Mutations in an antibody Fv designed against a bacterial OmpR/PhoB-type domain

The target was a bacterial OmpR/PhoB-type domain-containing protein.

Target sequence: MNGREVKLTRKEFDLLADLLRNRGRVQRRERLLQRVWGYEYPGETRTVDVHVRRLRKKLGPPADDWIETVVGVGYRVRAGD

Starting Fv, with heavy chain (HC) and light chain (LC) each numbered sequentially: VH: EVQLLESGGGLVQPGGSLRLSCAASGFTFSEYNMMWVRQAPGKGLEWVSGISFNGGITVYADSVKGRFTISRDNSKNTLYLQMNSLRAEDTAVYYCAYTSFLGGQYVGFGIWGQGTMVTVSS VL: DIQMTQSPSTLSASVGDRVTITCRASQSVGSDLAWYQQKPGKAPKLLIYKASSLQSGVPSRFSGSGSGTEFTLTISSLQPDDFATYYCQQYDDSWTFGQGTKVEIK

Structure prediction before any mutation:
């Protein structure tokens, strides 16, 4: 995320950009699904979890710690990192 | 009026370098993800690179990875593409574009510049 | 990578004709598909996004349909301004364009 070159899919790029746009604020899985996949997407919110896991793997340390899981709610990118 | 204006194209030898600029006006540039798309003469469109609204995330097509660097300066409302190790196959018109993200949905490349021509030839 | 194949490559039509262009993806892209119009010497113009949503300012004679791997762009009554090249673009996992369909006057 420091301009680091990483091979991201469109969904991964949009998901990460959306979390960054809302940096510091918890984003509910349902909202992330709607904003990145669309409100007519029939899939389940675990699709978000799969993509976050892929992002963490692709970004690696220390960047993979920037995306925090908020148990039972969703995800956020840390403020101040 | 929303406008994107590319500049910096020209003739360059193989192995050379060139830096493209895309000047934005008429919208809040810092809120939009930006893209470069190219079109070889007489050919179709090819996505080249993308950058997030704040510059923190960059993505590249395999054909340019390691040779091209996308960047932006939000204080100057300008998108850049640094092209190194240029090859004949990089010859194309280069467009900048932004994604129109309305209502929480991806809406494609909604606004395009007019393009700048890059020719890589001996 | 997902490949996008358009048909036909070139189409001759008269003003007033109903025109249909097909776009096929090598694997499902859901509804993550856009259509663009490009005239010679000009930048592409977005017509349709999310397979069937009409971009603001685009005439209602344009429509899109399909999901998964097969999509169509339809012009219900061709106008002189519609002679151009049309591109589909998937944006499910990357940003890949079809090779284009040129619509020419008969």
């Amino acid at each position: 995320m420091n301009g680091r070159e990483v091979k991201l899919t469109r969904k991964e790029f949009d998901l990460l950009a959306d979390l960054l746009r809302n940096r510091g604020r918890v984003q509910r899985r349902e909202r992330l699904l709607q904003r990145v996949w669309g409100y007519e997407y029939p899939g389940e919110t675990r699709t978000v979890d799969v993509h976050v896991r892929r992002l963490r793997k692709k970004l690696g340390p220390p960047a993979d710690d920037w995306i925090e899981t908020v148990v039972g709610v969703g995800y956020r990118v840390r403020a101040g990192d | 009026e929303v406008q994107l204006l590319e500049s910096g194209g020209g003739l360059v030898q193989p192995g050379g370098s060139l830096r493209l600029s895309c000047a934005a006006s008429g919208f809040t540039f810092s809120e939009y993800n930006m893209m470069w798309v190219r079109q070889a003469p007489g050919k179709g469109l090819e996505w080249v690179s993308g950058i997030s609204f704040n510059g923190g995330i960059t993505v590249y097509a395999d054909s340019v990875k390691g040779r091209f660097t996308i960047s932006r300066d939000n204080s100057k409302n300008t998108l850049y593409l640094q092209m190194n190790s240029l090859r004949a196959e990089d010859t194309a018109v280069y467009y900048c574009a932004y994604t129109s993200f309305l209502g929480g949905q991806y809406v494609g490349f909604g606004i395009w510049g007019q393009g700048t021509m890059v020719t890589v030839s001996s | 990578d997902i490949q996008m194949t358009q048909s036909p490559s070139t189409l001759s039509a008269s003003v007033g004709d109903r025109v249909t262009i097909t776009c096929r993806a090598s694997q499902s892209v859901g509804s993550d598909l856009a259509w663009y119009q490009q005239k010679p010497g000009k930048a592409p113009k977005l017509l349709i996004y999310k397979a069937s949503s009409l971009q603001s300012g685009v005439p209602s004679r344009f429509s899109g349909s399909g999901s998964g791997t097969e999509f169509t762009l339809t012009i219900s009554s061709l106008q002189p301004d519609d002679f151009a090249t049309y591109y589909c673009q998937q944006y499910d996992d990357s940003w890949t364009f079809g090779q284009g369909t040129k619509v020419e006057i008969k």

All structures and changes in binding described here were computational predictions, not laboratory measurements.

The first round combined HC M35D+G56R, and predicted affinity fell relative to the starting design, which remained the reference. M35 in CDR-H1 had packed on target F13, while G56 in CDR-H2 had only grazed target M1, N2 and G3. The variant could not be placed confidently. A carboxylate beside an aromatic ring or a bulky arginine in place of glycine might have been responsible, but the two effects could not be separated.

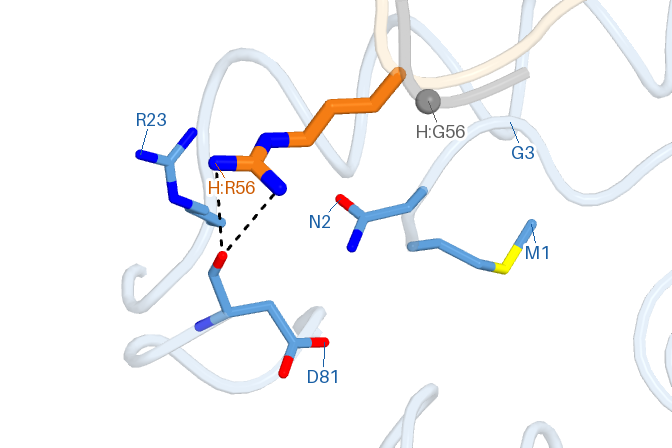
HC G56R near target M1, N2 and G3, with the old side chain in gray, the new one in orange and target residues in blue. Here and below, any dashes link polar atoms that lie close in one sampled model; some don't hold up in repeat predictions, and the text doesn't count them.

In round 2, HC Y106Q lowered predicted affinity sharply. This CDR-H3 tyrosine had rested against target R10, and with glutamine no reliable complex emerged. Aromatic rings pair well with arginine, and the starting interface may have depended on that pairing.

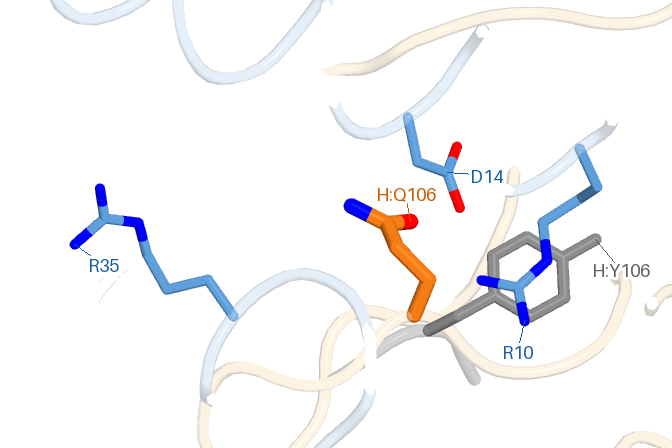
HC Y106Q with target R10, D14 and R35.

HC N33L, in round 3, caused a large fall in predicted affinity. N33 in CDR-H1 had packed on target F13, whereas the leucine variant had no dependable pose. Although leucine is usually a good neighbor for phenylalanine, this site may have needed the flat shape or hydrogen-bonding capacity of an amide.

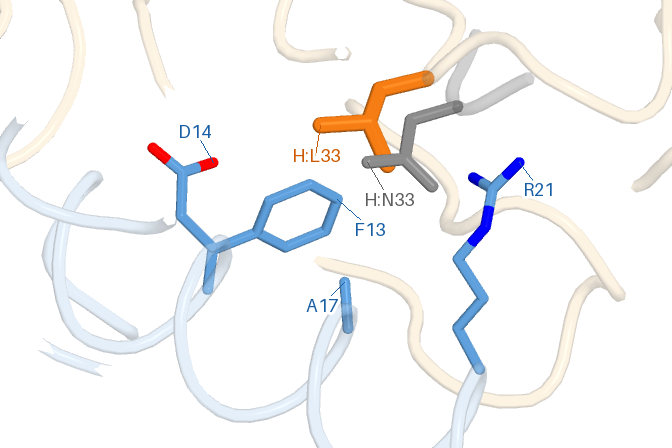
HC N33L beside target F13, D14, A17 and R21.

With LC D32Q in round 4, predicted affinity dropped steeply. D32 in CDR-L1 had formed salt bridges with R10 and K11, adjacent basic residues in a target helix. Neutral glutamine can make hydrogen bonds but cannot balance their charge, which probably explained why the binding mode became uncertain.

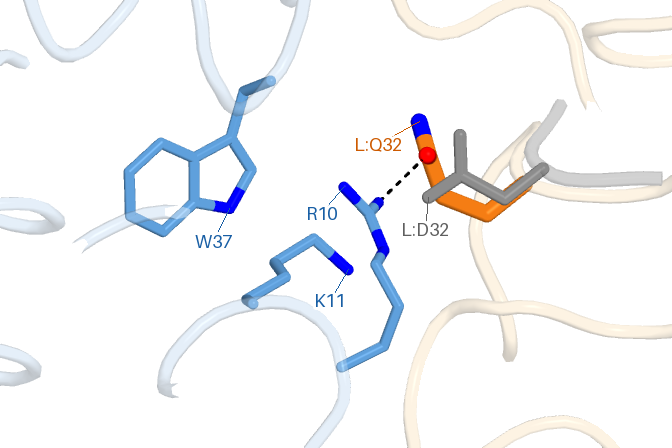
LC D32Q with target R10, K11 and W37.

Round 5 introduced HC G56S, and predicted affinity rose, making this variant the reference. Glycine had brushed the target's N-terminus, and serine instead lightly touched target L20. HC T58 lost its hydrogen bond to the backbone of target R4, and HC V59 its packing on target L8. These contacts did not explain the gain, although a small side chain may have steadied CDR-H2 without crowding it.

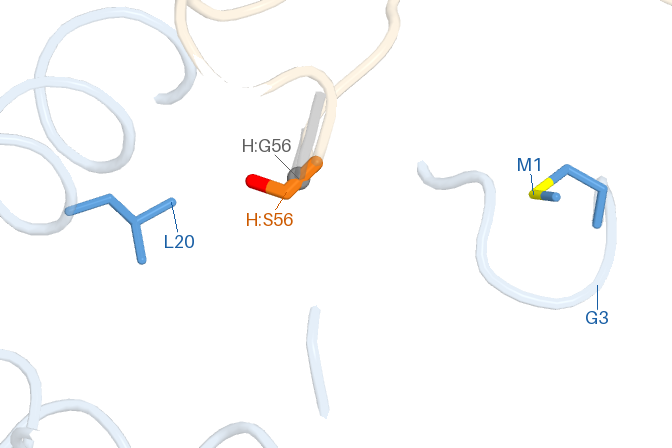
HC G56S near target M1, G3 and L20.

When HC Y106Q was tried on this new background in round 6, predicted affinity fell, though less severely than before. The tyrosine of this reference only skimmed target R10, D14 and R35, while glutamine packed on R10 and D14. Closer contact thus did not bring a better outcome, and the reason was unclear. Y106 was kept.

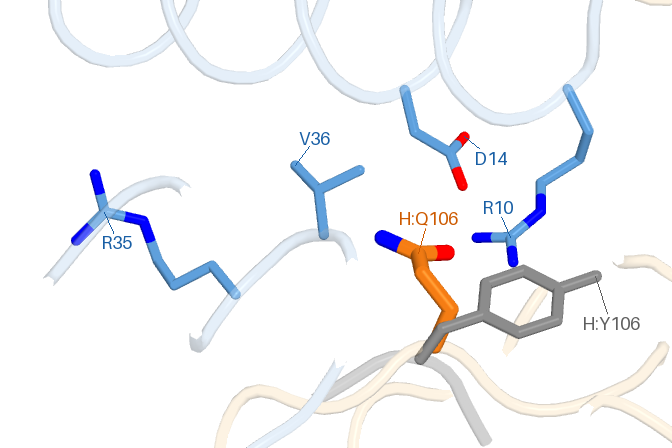
HC Y106Q among target R10, D14, R35 and V36.

In round 7, HC Q105P raised predicted affinity and was carried forward. Q105 in CDR-H3 had lain against target G38 and Y39, and proline kept only the contact with G38. Since the mutation added no contact, the benefit may have come from proline restricting the loop's backbone while fitting compactly against a target residue with no side chain.

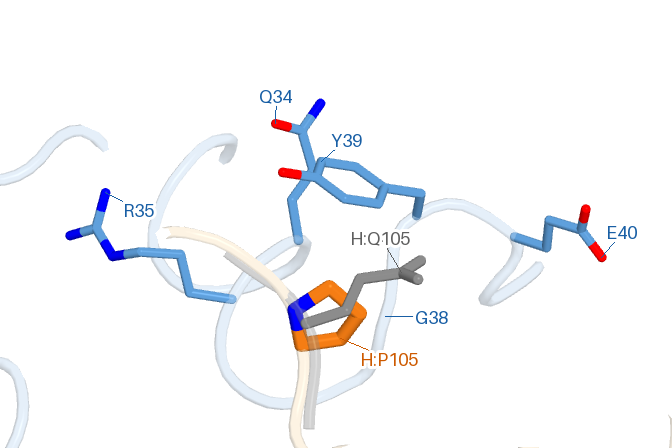
HC Q105P near target R35, G38 and Y39.

Predicted affinity fell heavily with HC F53L in round 8. The phenylalanine in CDR-H2 had covered A17, L20 and R21 on the target helix, and the leucine variant could not be positioned with confidence. Hydrophobicity alone seemed insufficient here, perhaps because a broad ring was needed to span the nonpolar residues and lie along the arginine.

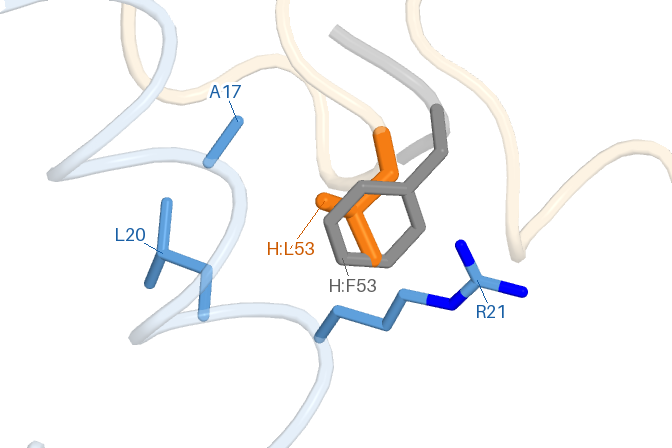
HC F53L against target A17, L20 and R21.

Round 9 tested HC G104D, which greatly reduced predicted affinity. The CDR-H3 glycine had been in marginal contact with target R35 and Y39. Aspartate still only grazed R35, forming no salt bridge, and neighboring HC P105 lost its packing on target G38. The loop may have required a conformation that glycine adopts more easily.

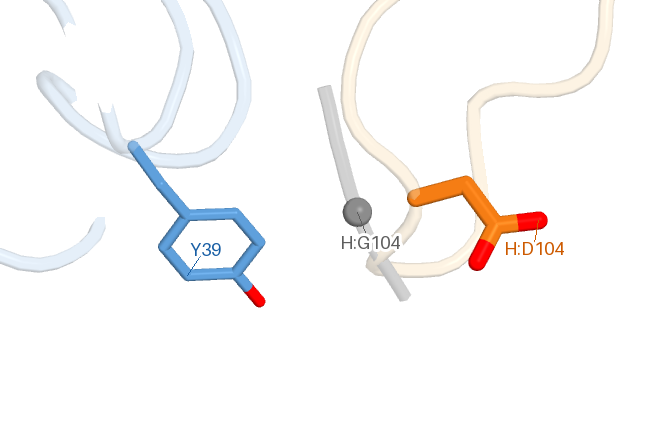
HC G104D near target Y39.

A steep decline in predicted affinity followed HC I57M in round 10. I57 in CDR-H2 had sat against a hydrophobic patch formed by target F13, L16, A17 and L20, and methionine gave no trustworthy pose. Although also nonpolar, methionine is longer and more flexible, and probably matched the patch less well than the branched isoleucine.

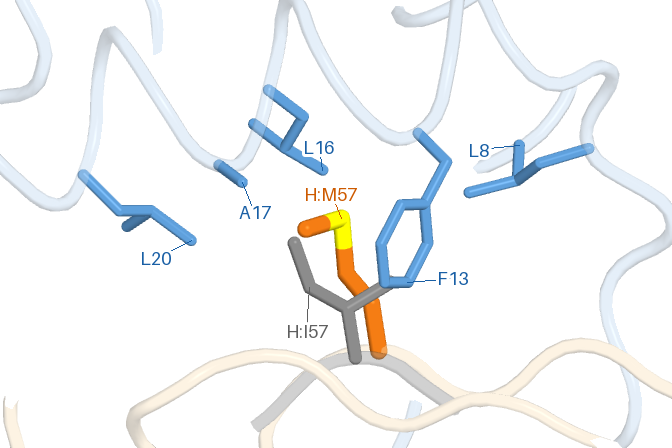
HC I57M with target L8, F13, L16, A17 and L20.

For HC P105E, in round 11, predicted affinity was far below that of the reference. Proline had packed on target G38, and the glutamate variant had no well-defined binding mode. Lost rigidity was probably only part of the cause, since the similarly flexible glutamine had supported a complex earlier. A negative charge beside this target loop may have added to the cost.

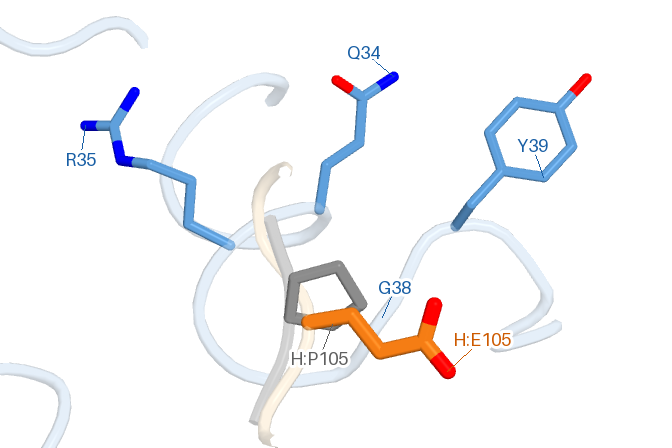
HC P105E near target R35, G38 and Y39.

HC S52T increased predicted affinity in round 12 and entered the reference. Serine in CDR-H2 had packed on target F13, while threonine reached both F13 and A17, plausibly through its extra methyl group. The surroundings also shifted. HC M35 regained packing on F13, and HC T58 formed hydrogen bonds to the backbone of target E5 and V6, while HC I57 lost contact with A17 and L20. The gain may therefore have reflected a reseating of CDR-H2 as well as better local filling.

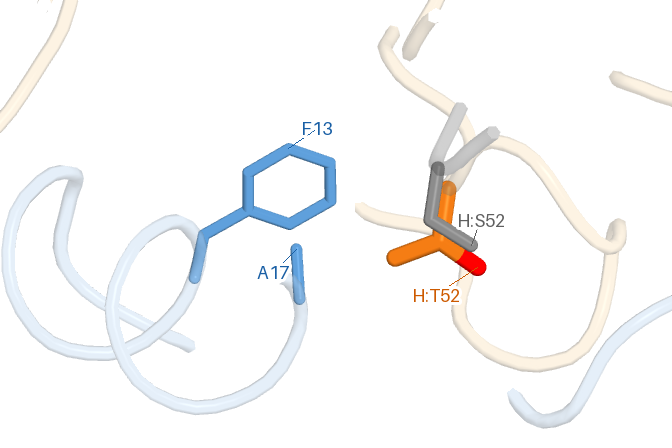
HC S52T against target F13 and A17.

Round 13 paired HC Y106Q + LC Y91F, and predicted affinity rose, so both were retained. HC Y106 had packed on target R10, whereas Q106 packed on target D14. In CDR-L3, F91 preserved the tyrosine's backbone hydrogen bond to R10 and also packed against that arginine. Elsewhere, HC P105 gained contact with target V36, HC L102 left target R21, and LC D92 lost its backbone hydrogen bond to target K11.

The LC ring may have taken over the packing on R10, making the HC tyrosine dispensable. However, Y91F was never tested alone, and the reference had changed since the earlier tests of Y106Q, so neither mutation could be credited individually.

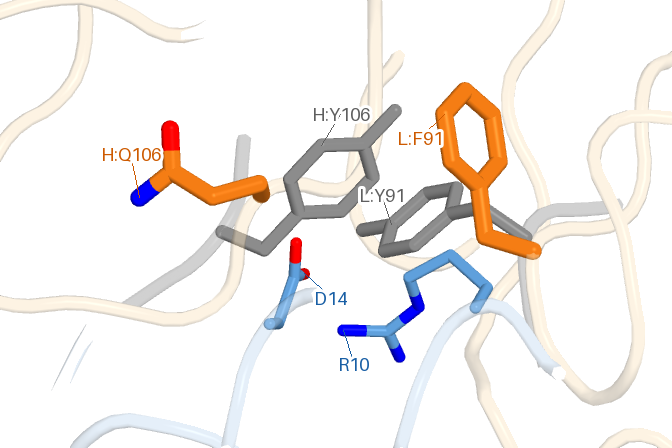
HC Y106Q + LC Y91F around target R10 and D14.

In round 14, HC I57D sent predicted affinity sharply down. Isoleucine now packed on target V6 and L16, and the aspartate variant yielded no credible complex. Burying a carboxylate against nonpolar side chains is costly, and together with the methionine result this suggested that both shape and hydrophobicity mattered here.

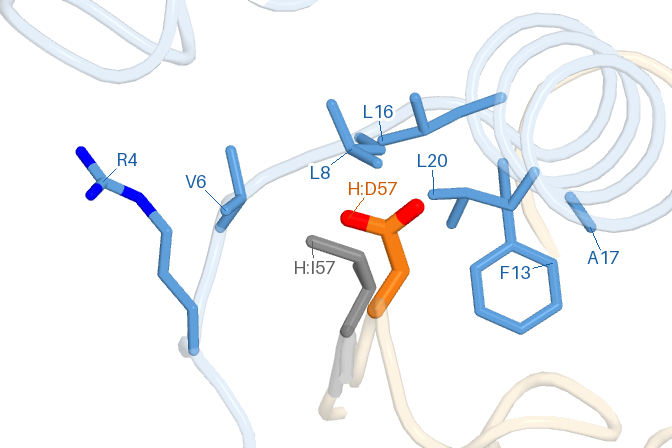
HC I57D, overlaid on the earlier design's pose, near target V6, L8, F13 and L16.

LC S94D left predicted affinity essentially unchanged in round 15 and was not adopted. Both serine and aspartate at this CDR-L3 position made only glancing contact with target R10. The added charge formed no salt bridge, suggesting that proximity to an arginine was not enough without suitable geometry.

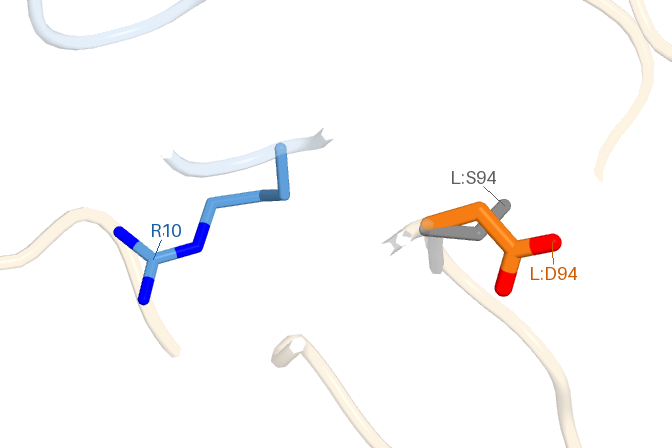
LC S94D near target R10.

The best design was therefore that of round 13, carrying HC S52T+G56S+Q105P+Y106Q and LC Y91F. Its interface was modelled with confidence, and its predicted affinity was far above that of the starting Fv.

Final sequence: VH: EVQLLESGGGLVQPGGSLRLSCAASGFTFSEYNMMWVRQAPGKGLEWVSGITFNGSITVYADSVKGRFTISRDNSKNTLYLQMNSLRAEDTAVYYCAYTSFLGGPQVGFGIWGQGTMVTVSS VL: DIQMTQSPSTLSASVGDRVTITCRASQSVGSDLAWYQQKPGKAPKLLIYKASSLQSGVPSRFSGSGSGTEFTLTISSLQPDDFATYYCQQFDDSWTFGQGTKVEIK

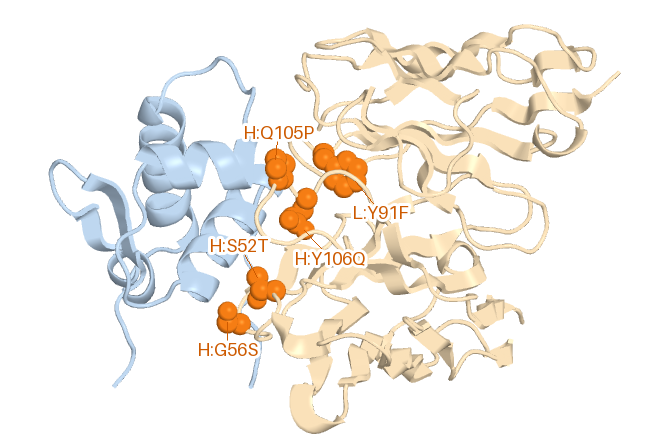
The final complex, with the target in pale blue, the binder in pale orange and side chains that differ from the start as orange spheres.

Overall, the predictions favored a binder fitted closely to the target helix running from R10 to R21. Its basic end called for acidic partners, with LC D32 bridging R10 and K11 and LC D92 bridging K11, and for aromatic packing on R10, supplied by LC F91 and W95. HC Q106 beside target D14 was favored only in the later design containing F91. The helix's hydrophobic face suited an amide at HC 33 against F13, threonine at HC 52 against F13 and A17, an aromatic ring at HC 53 across A17, L20 and R21, and isoleucine at HC 57 against L16 and nearby V6.

At the edges, the favored design had a small serine at HC 56, which joined HC T58 in hydrogen bonding to the backbone of the target's N-terminal loop, and glycine followed by proline at HC 104 and 105, with the proline against target V36, W37 and G38. The predictions argued against neutralizing LC D32, placing acidic residues at HC 57, 104 or 105, or substituting merely similar side chains at HC 33, 53 and 57.